The starting design is a nanobody (VHH) directed at calpastatin from an unclassified Rhodococcus. All structures here are generated by a model, and every effect on binding is predicted from those interfaces, not measured.

Target sequence: MEYDLQRFVDAQDPVWDTVRAELKTGRKSTHWMWFVFPQLAGLGRSVTAQHFGIADRVEAQMYLSHEVLGPRLRKAAAMVAKIADGTAADIFGYPDDLKLQSSMTLFAEVDPGIPVFGEVLQKYYDGKPDERTIDLLDD

Starting nanobody: QLQLVESGGGLVQAGGSLRLSCTASGSSLIMGWFRQGPGKEREFVAVIWIWVNIPYYVDSVKGRFTISRDNAKNTLYLQMNSLKSEDTAVYYCAALRNDSGDDFDYWGKGTRVTVSS

Modelled complex:
């Protein structure tokens, strides 16, 4: 199995400042969810969902350990946790609000020692994980 | 709502080249090419994520096909080089105009490419 984490760096680099600006305002208005808050590939069927899907637990671990991607994910999640007002649906819209839950569930499961992912789940989802992600990880 | 019109298909000898065009009636977030060969399911060929200007290809066409676009004309291109008989298919242009989901929402009627040995 060969993983290509560079695909996330390449997609994020042109828009990273925009991502931070939108999270600071508390409203996602441009298109970056697929590669800023990635989820397991098994949750989607489209070319985009597969390309930016995390293949398995190993790739998720490598993502968190990556010198660029790990800090970016933690920063983005921390910014989400600090947004003062609005539900996940208000901030991200449908269906990106569901992608946030799936992504935070994935990374909380992969490294429970990083608290920010669970904090996002607690704030916006009453601590409820995405059960589809849990099921896929148990396989 | 969004209209996609393909052109440039035809008959070409193996090893030859062909350029497909797809003219869109408006802007979109993602555009791509799919193809359906005789007796086969429609398959992904190439996509471009327009807002980050990143192309992506199925392995079988990497190095031979190039996806590009002309923003002024709302036109997507597929340059197909070193064509093989297995590239014979109807080629469809596809687009996702807004963030409505994961699947392409708009499809052209297709243009036929036939690669003879």
């Amino acid at each position: 199995m060969e993983y290509d984490l560079q695909r996330f760096v390449d997609a994020q680099d042109p828009v990273w400042d925009t991502v931070r600006a939108e999270l600071k305002t508390g409203r996602k208005s441009t298109h970056w969810m697929w590669f800023v808050f990635p989820q397991l590939a098994g949750l989607g069927r489209s070319v985009t969902a597969q390309h930016f899907g995390i293949a398995d637990r190993v790739e998720a671990q490598m993502y968190l350990s990556h010198e660029v991607l790990g800090p970016r994910l933690r920063k983005a999640a921390a910014m989400v946790a600090k947004i003062a007002d609005g539900t996940a649906a208000d901030i991200f819209g449908y269906p990106d609000d569901l992608k946030l839950q799936s992504s935070m569930t994935l990374f909380a499961e992969v490294d429970p020692g990083i608290p920010v992912f669970g904090e996002v789940l607690q704030k916006y989802y009453d601590g409820k994980p995405d059960e589809r992600t849990i099921d896929l990880l148990d396989d | 709502q969004l209209q996609l019109v393909e052109s440039g298909g035809g008959l070409v000898q193996a090893g030859g080249s062909l350029r497909l065009s797809c003219t869109a009636s408006g802007s979109s977030l993602i555009m791509g090419w799919f193809r359906q060969g005789p007796g086969k399911e429609r398959e992904f060929v190439a996509v471009i994520w327009i807002w980050v200007n990143i192309p992506y290809y199925v392995d079988s066409v990497k190095g031979r096909f190039t996806i590009s676009r002309d923003n002024a004309k709302n036109t997507l291109y597929l340059q197909m080089n070193s064509l093989k008989s297995e590239d014979t298919a109807v080629y469809y242009c596809a687009a996702l105009r807004n963030d409505s989901g994961d699947d392409f929402d708009y499809w052209g009627k297709g243009t036929r490419v036939t690669v003879s040995s």

Residues are numbered sequentially along each chain, not by an antibody scheme. The nanobody sits across helices and loops rich in aromatic side chains. On the loops, its Leu29, Ile30 and Trp51 cover target His31, Trp34 and Phe35, while its Asp99 forms a salt bridge with target Lys28. On the helices, its Phe44, Trp49 and Tyr56 cover target Val47, Thr48, His51 and Phe52, and its Ile54 rests on target Asp10 and Ala11. Each round mutates the best design so far.

Problem 1. What happens when binder Leu29 changes to Asn and Asp99 to Tyr?

Solution. Predicted binding is greatly reduced. Leu29 lay against target His31, while Asp99 hydrogen-bonded to that histidine and paired with target Lys28. The variant cannot be placed reliably, so lost packing and a lost charge pair are only plausible causes.

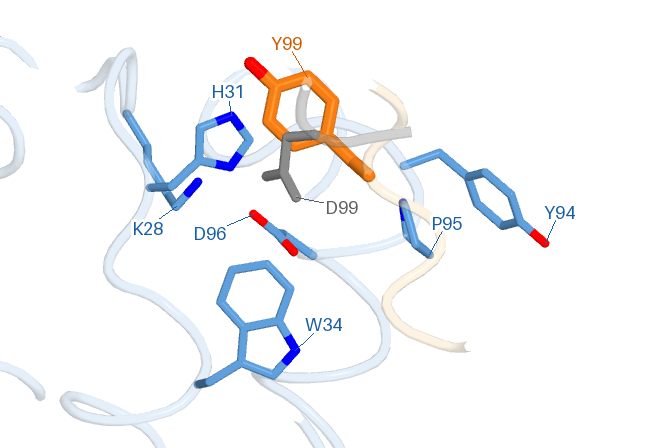
Asp99 to Tyr near target Lys28, His31, Trp34 and Asp96, with the old side chain gray, the new one orange and target residues blue. Throughout, dashed lines are the polar contacts of just the one model drawn; some don't hold up in repeat predictions, and the text doesn't count them.

Problem 2. How does the nanobody fare with Leu29 to Asp and Ile54 to Asn?

Solution. It scores far below the start, with no dependable pose. Both mutations put polar groups where hydrocarbon met the target, at His31 and at Asp10 and Ala11, and either could be responsible.

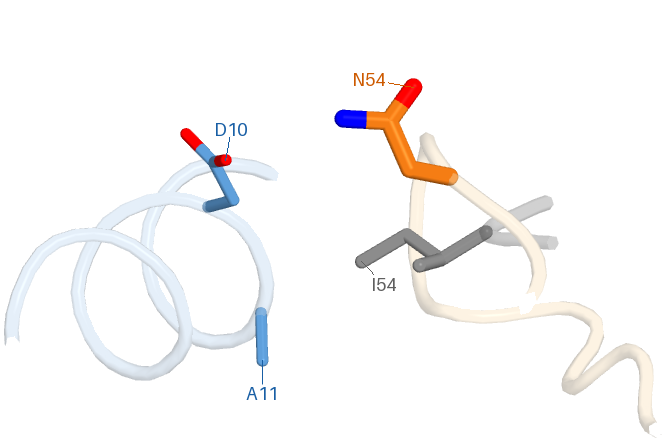
Ile54 to Asn beside target Asp10 and Ala11.

Problem 3. What follows from Ile54 to Val with Gly101 to Thr?

Solution. The pair is predicted to be strongly deleterious, and its placement is uncertain. Valine offers one carbon less to target Asp10 and Ala11. Gly101 only grazed target Trp34, but threonine may restrict the shape of the binder loop.

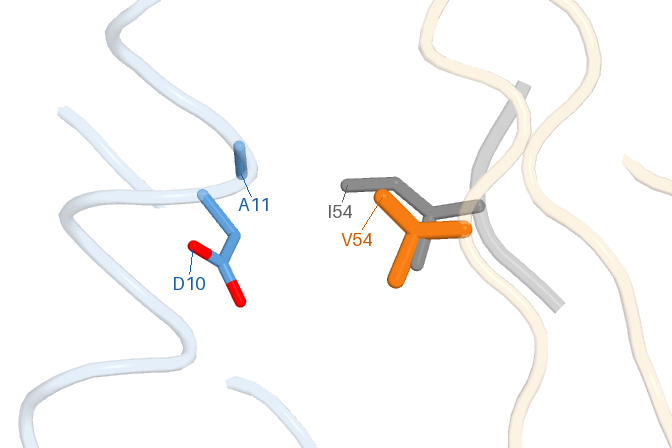
Ile54 to Val beside target Asp10 and Ala11.

Problem 4. Where does Asp99 to Thr with Asp102 to His rank?

Solution. It ranks far lower than the start. Threonine cannot keep the salt bridge to target Lys28, and histidine might disturb the backbone hydrogen bond between Asp102 and target Ser46. Without a trustworthy pose, neither idea can be confirmed.

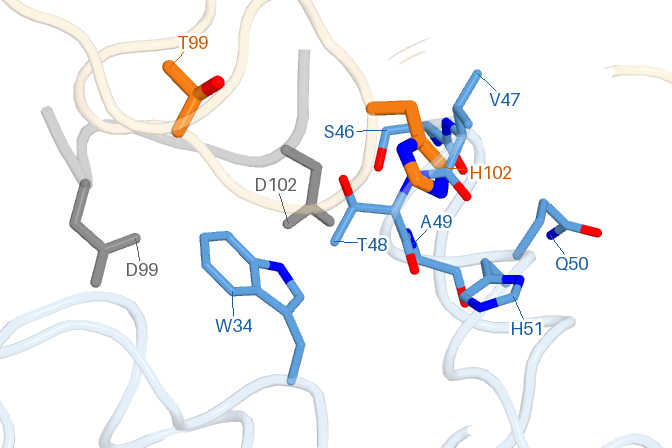
Asp99 to Thr and Asp102 to His, laid onto the earlier pose near target Trp34 and Ser46.

Problem 5. What is the effect of Trp51 to Phe with Asp102 to Glu?

Solution. Predicted binding is improved, and both mutations carry forward. Phe51 gives up a hydrogen bond to the backbone of target His31 but still packs against His31, Trp34 and Phe35. Glu102 loses the backbone hydrogen bond to target Ser46 and merely brushes it, while binder Val52 now meets target Phe35. The smaller ring may seat this loop better, though neither mutation is tested alone.

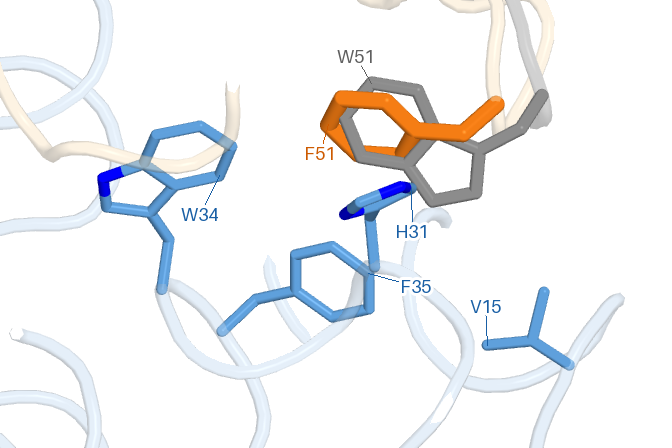
Trp51 to Phe among target Val15, His31, Trp34 and Phe35.

Problem 6. What does binder Val52 to Ile do?

Solution. It is predicted to strengthen binding and is kept. Valine packed only against target Phe35, whereas isoleucine also reaches Ala11 and Pro14. The extra carbon probably fills a nonpolar space among them.

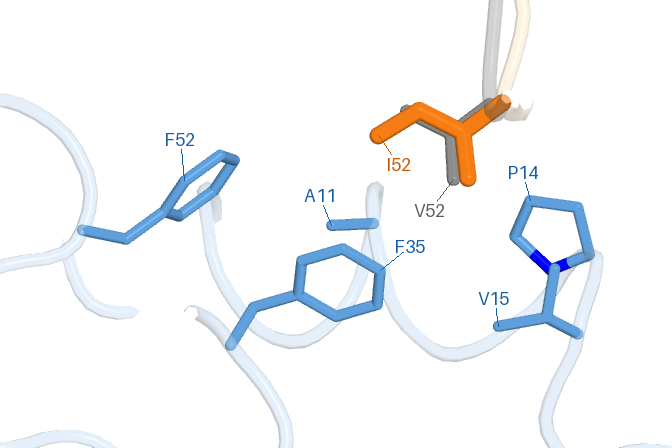
Val52 to Ile with target Ala11, Pro14 and Phe35.

Problem 7. How does Tyr56 to Phe with Gly101 to Thr compare?

Solution. It scores far below the best design so far. Binder position 56 stays against target His51, and position 101 has no steady contact before or after. Elsewhere, binder Ile30 leaves target Trp34, and binder Trp49 trades its Thr48 hydrogen bond and His51 packing for target Trp34 and Phe35. This rearrangement may be the cost, but either mutation could cause it.

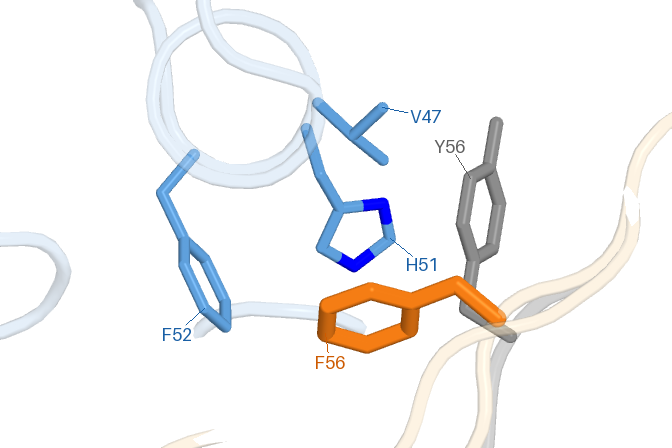
Tyr56 to Phe near target Val47, His51 and Phe52.

Problem 8. What if binder Val47 and Ile54 both change to Phe?

Solution. Predicted binding is sharply reduced. The nanobody adopts a different pose, with Phe54 on target Pro14 instead of Asp10 and Ala11. Binder position 47, which only skimmed the target's own Val47, now presses on target Phe52. The original orientation may lack room for the added bulk.

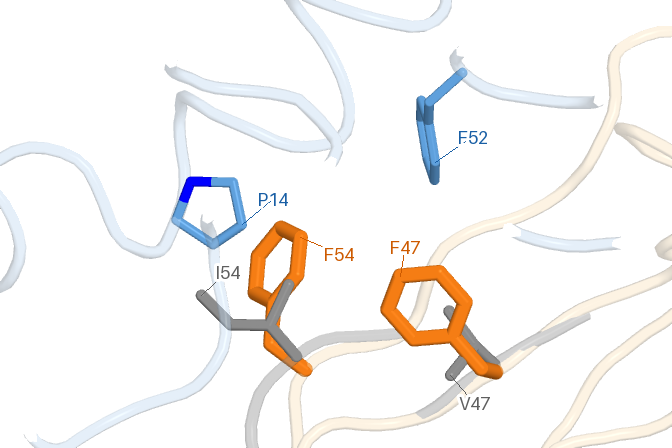
Ile54 to Phe and Val47 to Phe near target Pro14 and Phe52, with the old binder laid onto the new pose.

Problem 9. What comes of binder Trp49 to Leu?

Solution. The variant ranks far lower and has no reliable pose. Trp49 hydrogen-bonded to target Thr48 and packed against Thr48, His51 and Phe52. Leucine is smaller and cannot make that bond, a loss this design apparently does not offset.

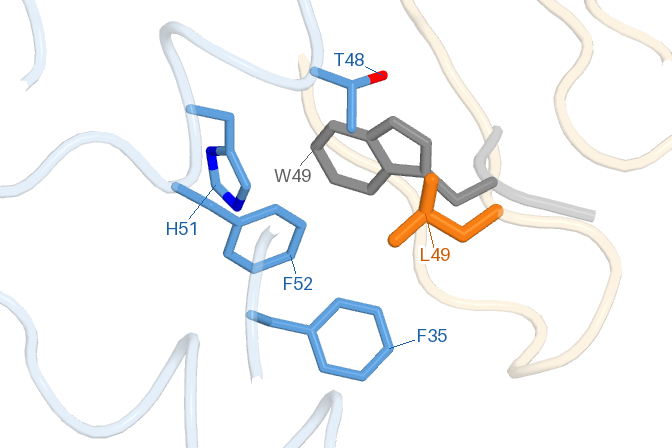
Trp49 to Leu near target Thr48, His51 and Phe52.

Problem 10. How do Ile30 to Leu and Phe51 to Met affect the nanobody?

Solution. Together they are predicted to weaken binding greatly. Leu30 leaves target Trp34 and just grazes Thr48. Met51 only brushes target Thr30 and His31, where phenylalanine engaged His31, Trp34 and Phe35. These rings seem to need a matching shape as well as nonpolar character.

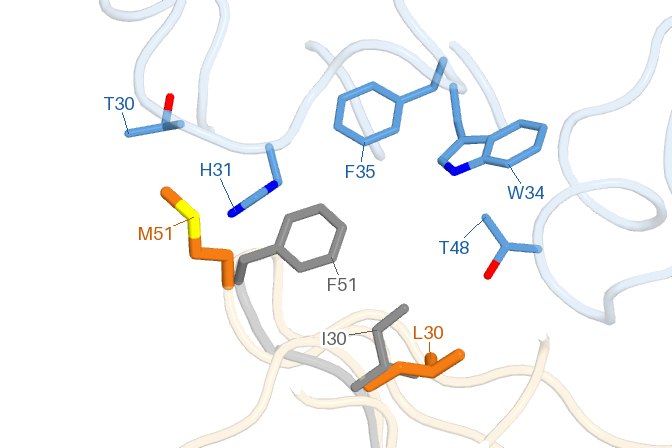
Phe51 to Met and Ile30 to Leu with target His31, Trp34, Phe35 and Thr48.

Problem 11. What results from Leu29 to Ile with Phe51 to Tyr?

Solution. Predicted binding is essentially unchanged, and neither mutation is kept. Ile29 meets target His31 as leucine did, and Tyr51 retains target His31 and Phe35, though not Trp34. Keeping a branched hydrocarbon and an aromatic ring probably preserves most of the fit.

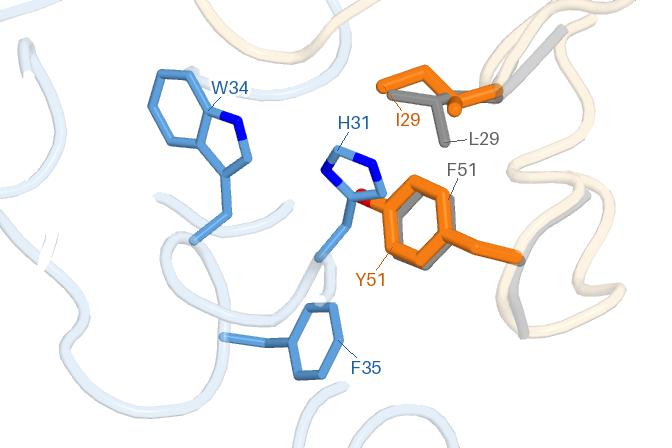
Phe51 to Tyr and Leu29 to Ile beside target His31, Trp34 and Phe35.

Problem 12. Where does Phe51 to Arg with Tyr56 to Leu rank?

Solution. It ranks far lower, with no convincing placement. Arginine brings a flexible, charged chain to target His31, Trp34 and Phe35, while leucine removes the ring that lay on target His51. Losing either aromatic contact could matter.

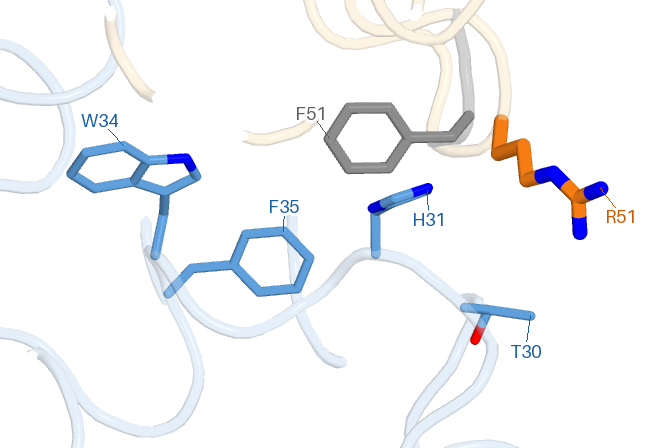
Phe51 to Arg among target His31, Trp34 and Phe35.

Problem 13. What happens when Trp49 to Leu is combined with Tyr56 to Phe?

Solution. The combination is predicted to be beneficial and becomes the best design so far. Of tryptophan's partners, Leu49 keeps only target Phe52, but Phe56 covers target Val47 as well as His51. Binder Glu102 gains a hydrogen bond to target Ser46 and a salt bridge with target Lys99, while binder Asp99 leaves target Trp34. Only the missing hydroxyl at position 56 separates this variant from round 9, so its removal may let the Leu49 binder settle differently on the helix.

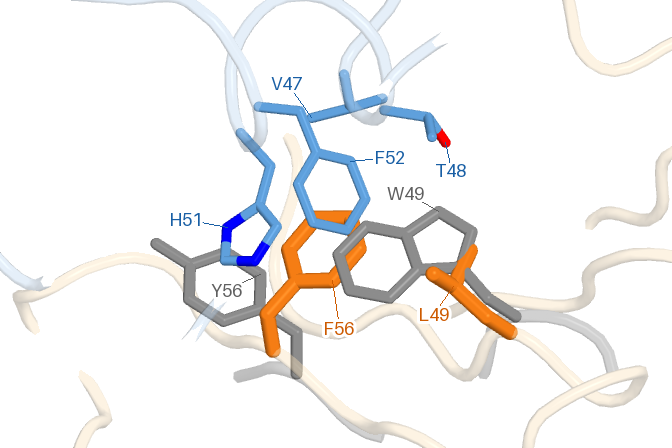
Trp49 to Leu and Tyr56 to Phe with target Val47, Thr48, His51 and Phe52.

Problem 14. What does binder Glu102 to Asp do?

Solution. It is predicted to be about neutral, so Glu102 stays. Aspartate keeps the salt bridge with target Lys99 and the packing against Trp34, and hydrogen-bonds to Trp34 instead of Ser46. Charge appears to matter more than length here.

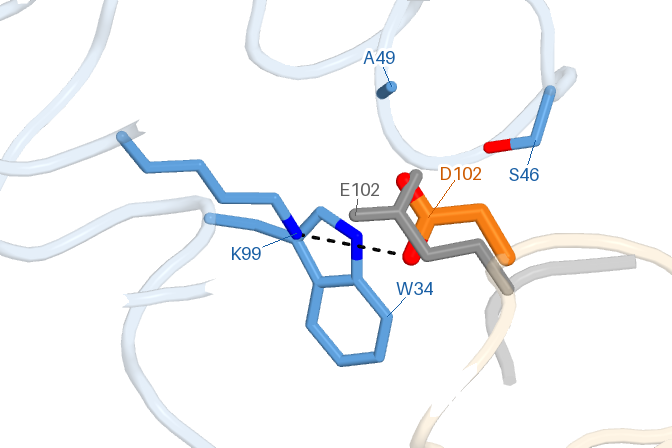
Glu102 to Asp near target Trp34, Ser46 and Lys99.

Problem 15. How does the nanobody fare with Phe56 to Thr and Asp103 to Asn?

Solution. It scores far below the best design so far and cannot be positioned with confidence. Phe56 covered target Val47 and His51, whereas Asp103 hardly reached target Ser46. The lost ring is a natural suspect, but the lost charge may contribute.

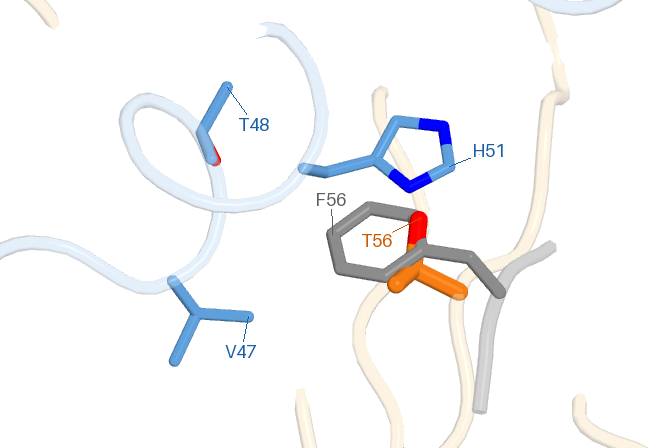
Phe56 to Thr beside target Val47, Thr48 and His51.

Problem 16. What follows from Leu29 to His with Leu49 to Thr?

Solution. Predicted binding is much reduced, and no clear pose emerges. The two leucines rested on target His31 and Phe52, respectively, and more polar replacements may suit those rings poorly.

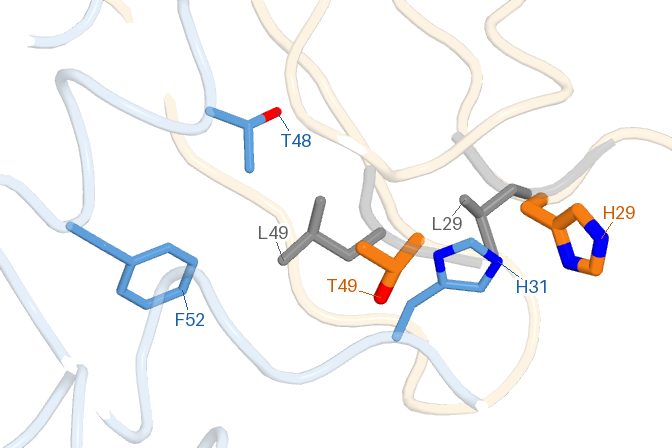
Leu29 to His and Leu49 to Thr, laid onto the earlier pose near target His31, Thr48 and Phe52.

Problem 17. What is the effect of Phe56 to Tyr with Glu102 to Asp?

Solution. The pair is predicted to be strongly deleterious, leaving the pose uncertain. Asp102 alone was about neutral, which points to the hydroxyl restored near target Val47 and His51. As in round 9, binder Leu49 and Tyr56 seem to go poorly together.

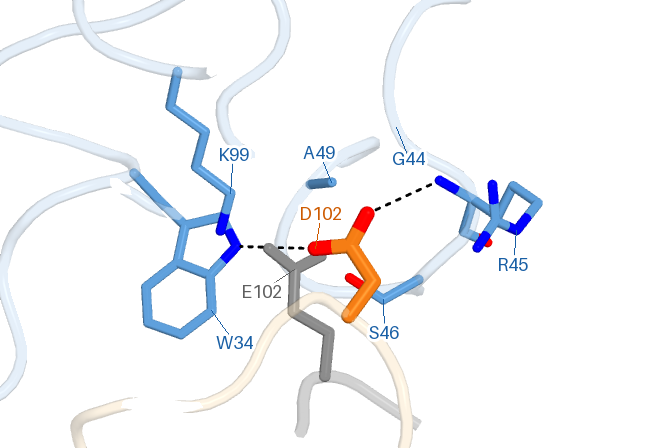
Glu102 to Asp with target Trp34, Arg45, Ser46 and Lys99.

Problem 18. What comes of binder Ile30 to Tyr?

Solution. It is predicted to weaken binding greatly. Tyr30 hydrogen-bonds to target Trp34 where isoleucine packed against it. Binder Phe51, Ile52 and Ile54 lose target Trp34, Pro14 and Asp10, respectively. The larger ring probably shifts the interface, and new contacts with target Val15 and Thr48 do not appear to compensate.

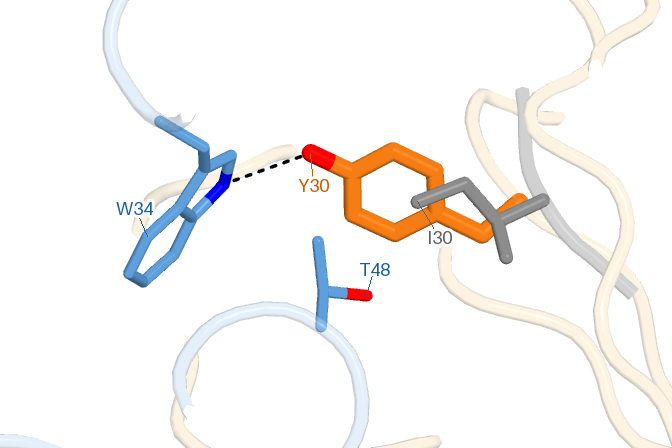
Ile30 to Tyr near target Trp34 and Thr48.

The best design overall comes from round 13 and ranks far higher than the start, with a confidently predicted interface. It carries Trp49 to Leu, Trp51 to Phe, Val52 to Ile, Tyr56 to Phe and Asp102 to Glu.

Final nanobody: QLQLVESGGGLVQAGGSLRLSCTASGSSLIMGWFRQGPGKEREFVAVILIFINIPFYVDSVKGRFTISRDNAKNTLYLQMNSLKSEDTAVYYCAALRNDSGEDFDYWGKGTRVTVSS

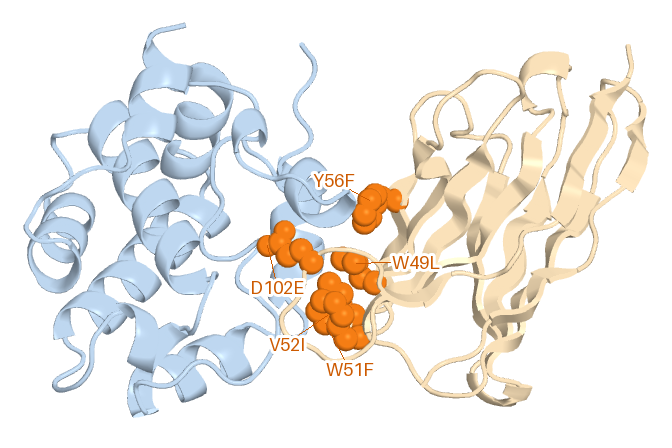
The whole final complex, with the target pale blue, the binder pale orange and side chains that differ from the start as orange spheres.

For this target, the predictions favor closely fitted nonpolar side chains. Toward the loops, the binder does best with Phe or perhaps Tyr at 51 against the target's His31, Trp34 and Phe35 cluster, Leu or Ile at 29 on His31, Ile at 30 on Trp34, and Ile at 52 spanning Ala11, Pro14 and Phe35. Toward the helices, the favored binder keeps Ile54 on target Asp10 and Ala11, and pairs Leu49 with Phe56 over target Phe52, Val47 and His51. Binder Phe34 and Phe44, never varied, also rest on target Val47, and either acidic residue at 102 can pair with target Lys99.

The predictions disfavor binder Tyr30, and Tyr56 alongside Leu49. Judging only from paired mutations, they also warn against polar residues at 29, nonaromatic ones at 51 or 56, replacing Ile54 or Asp99, and Thr at 101. Preserving the packing generally serves these modelled interfaces better than adding a hydrogen bond at its expense.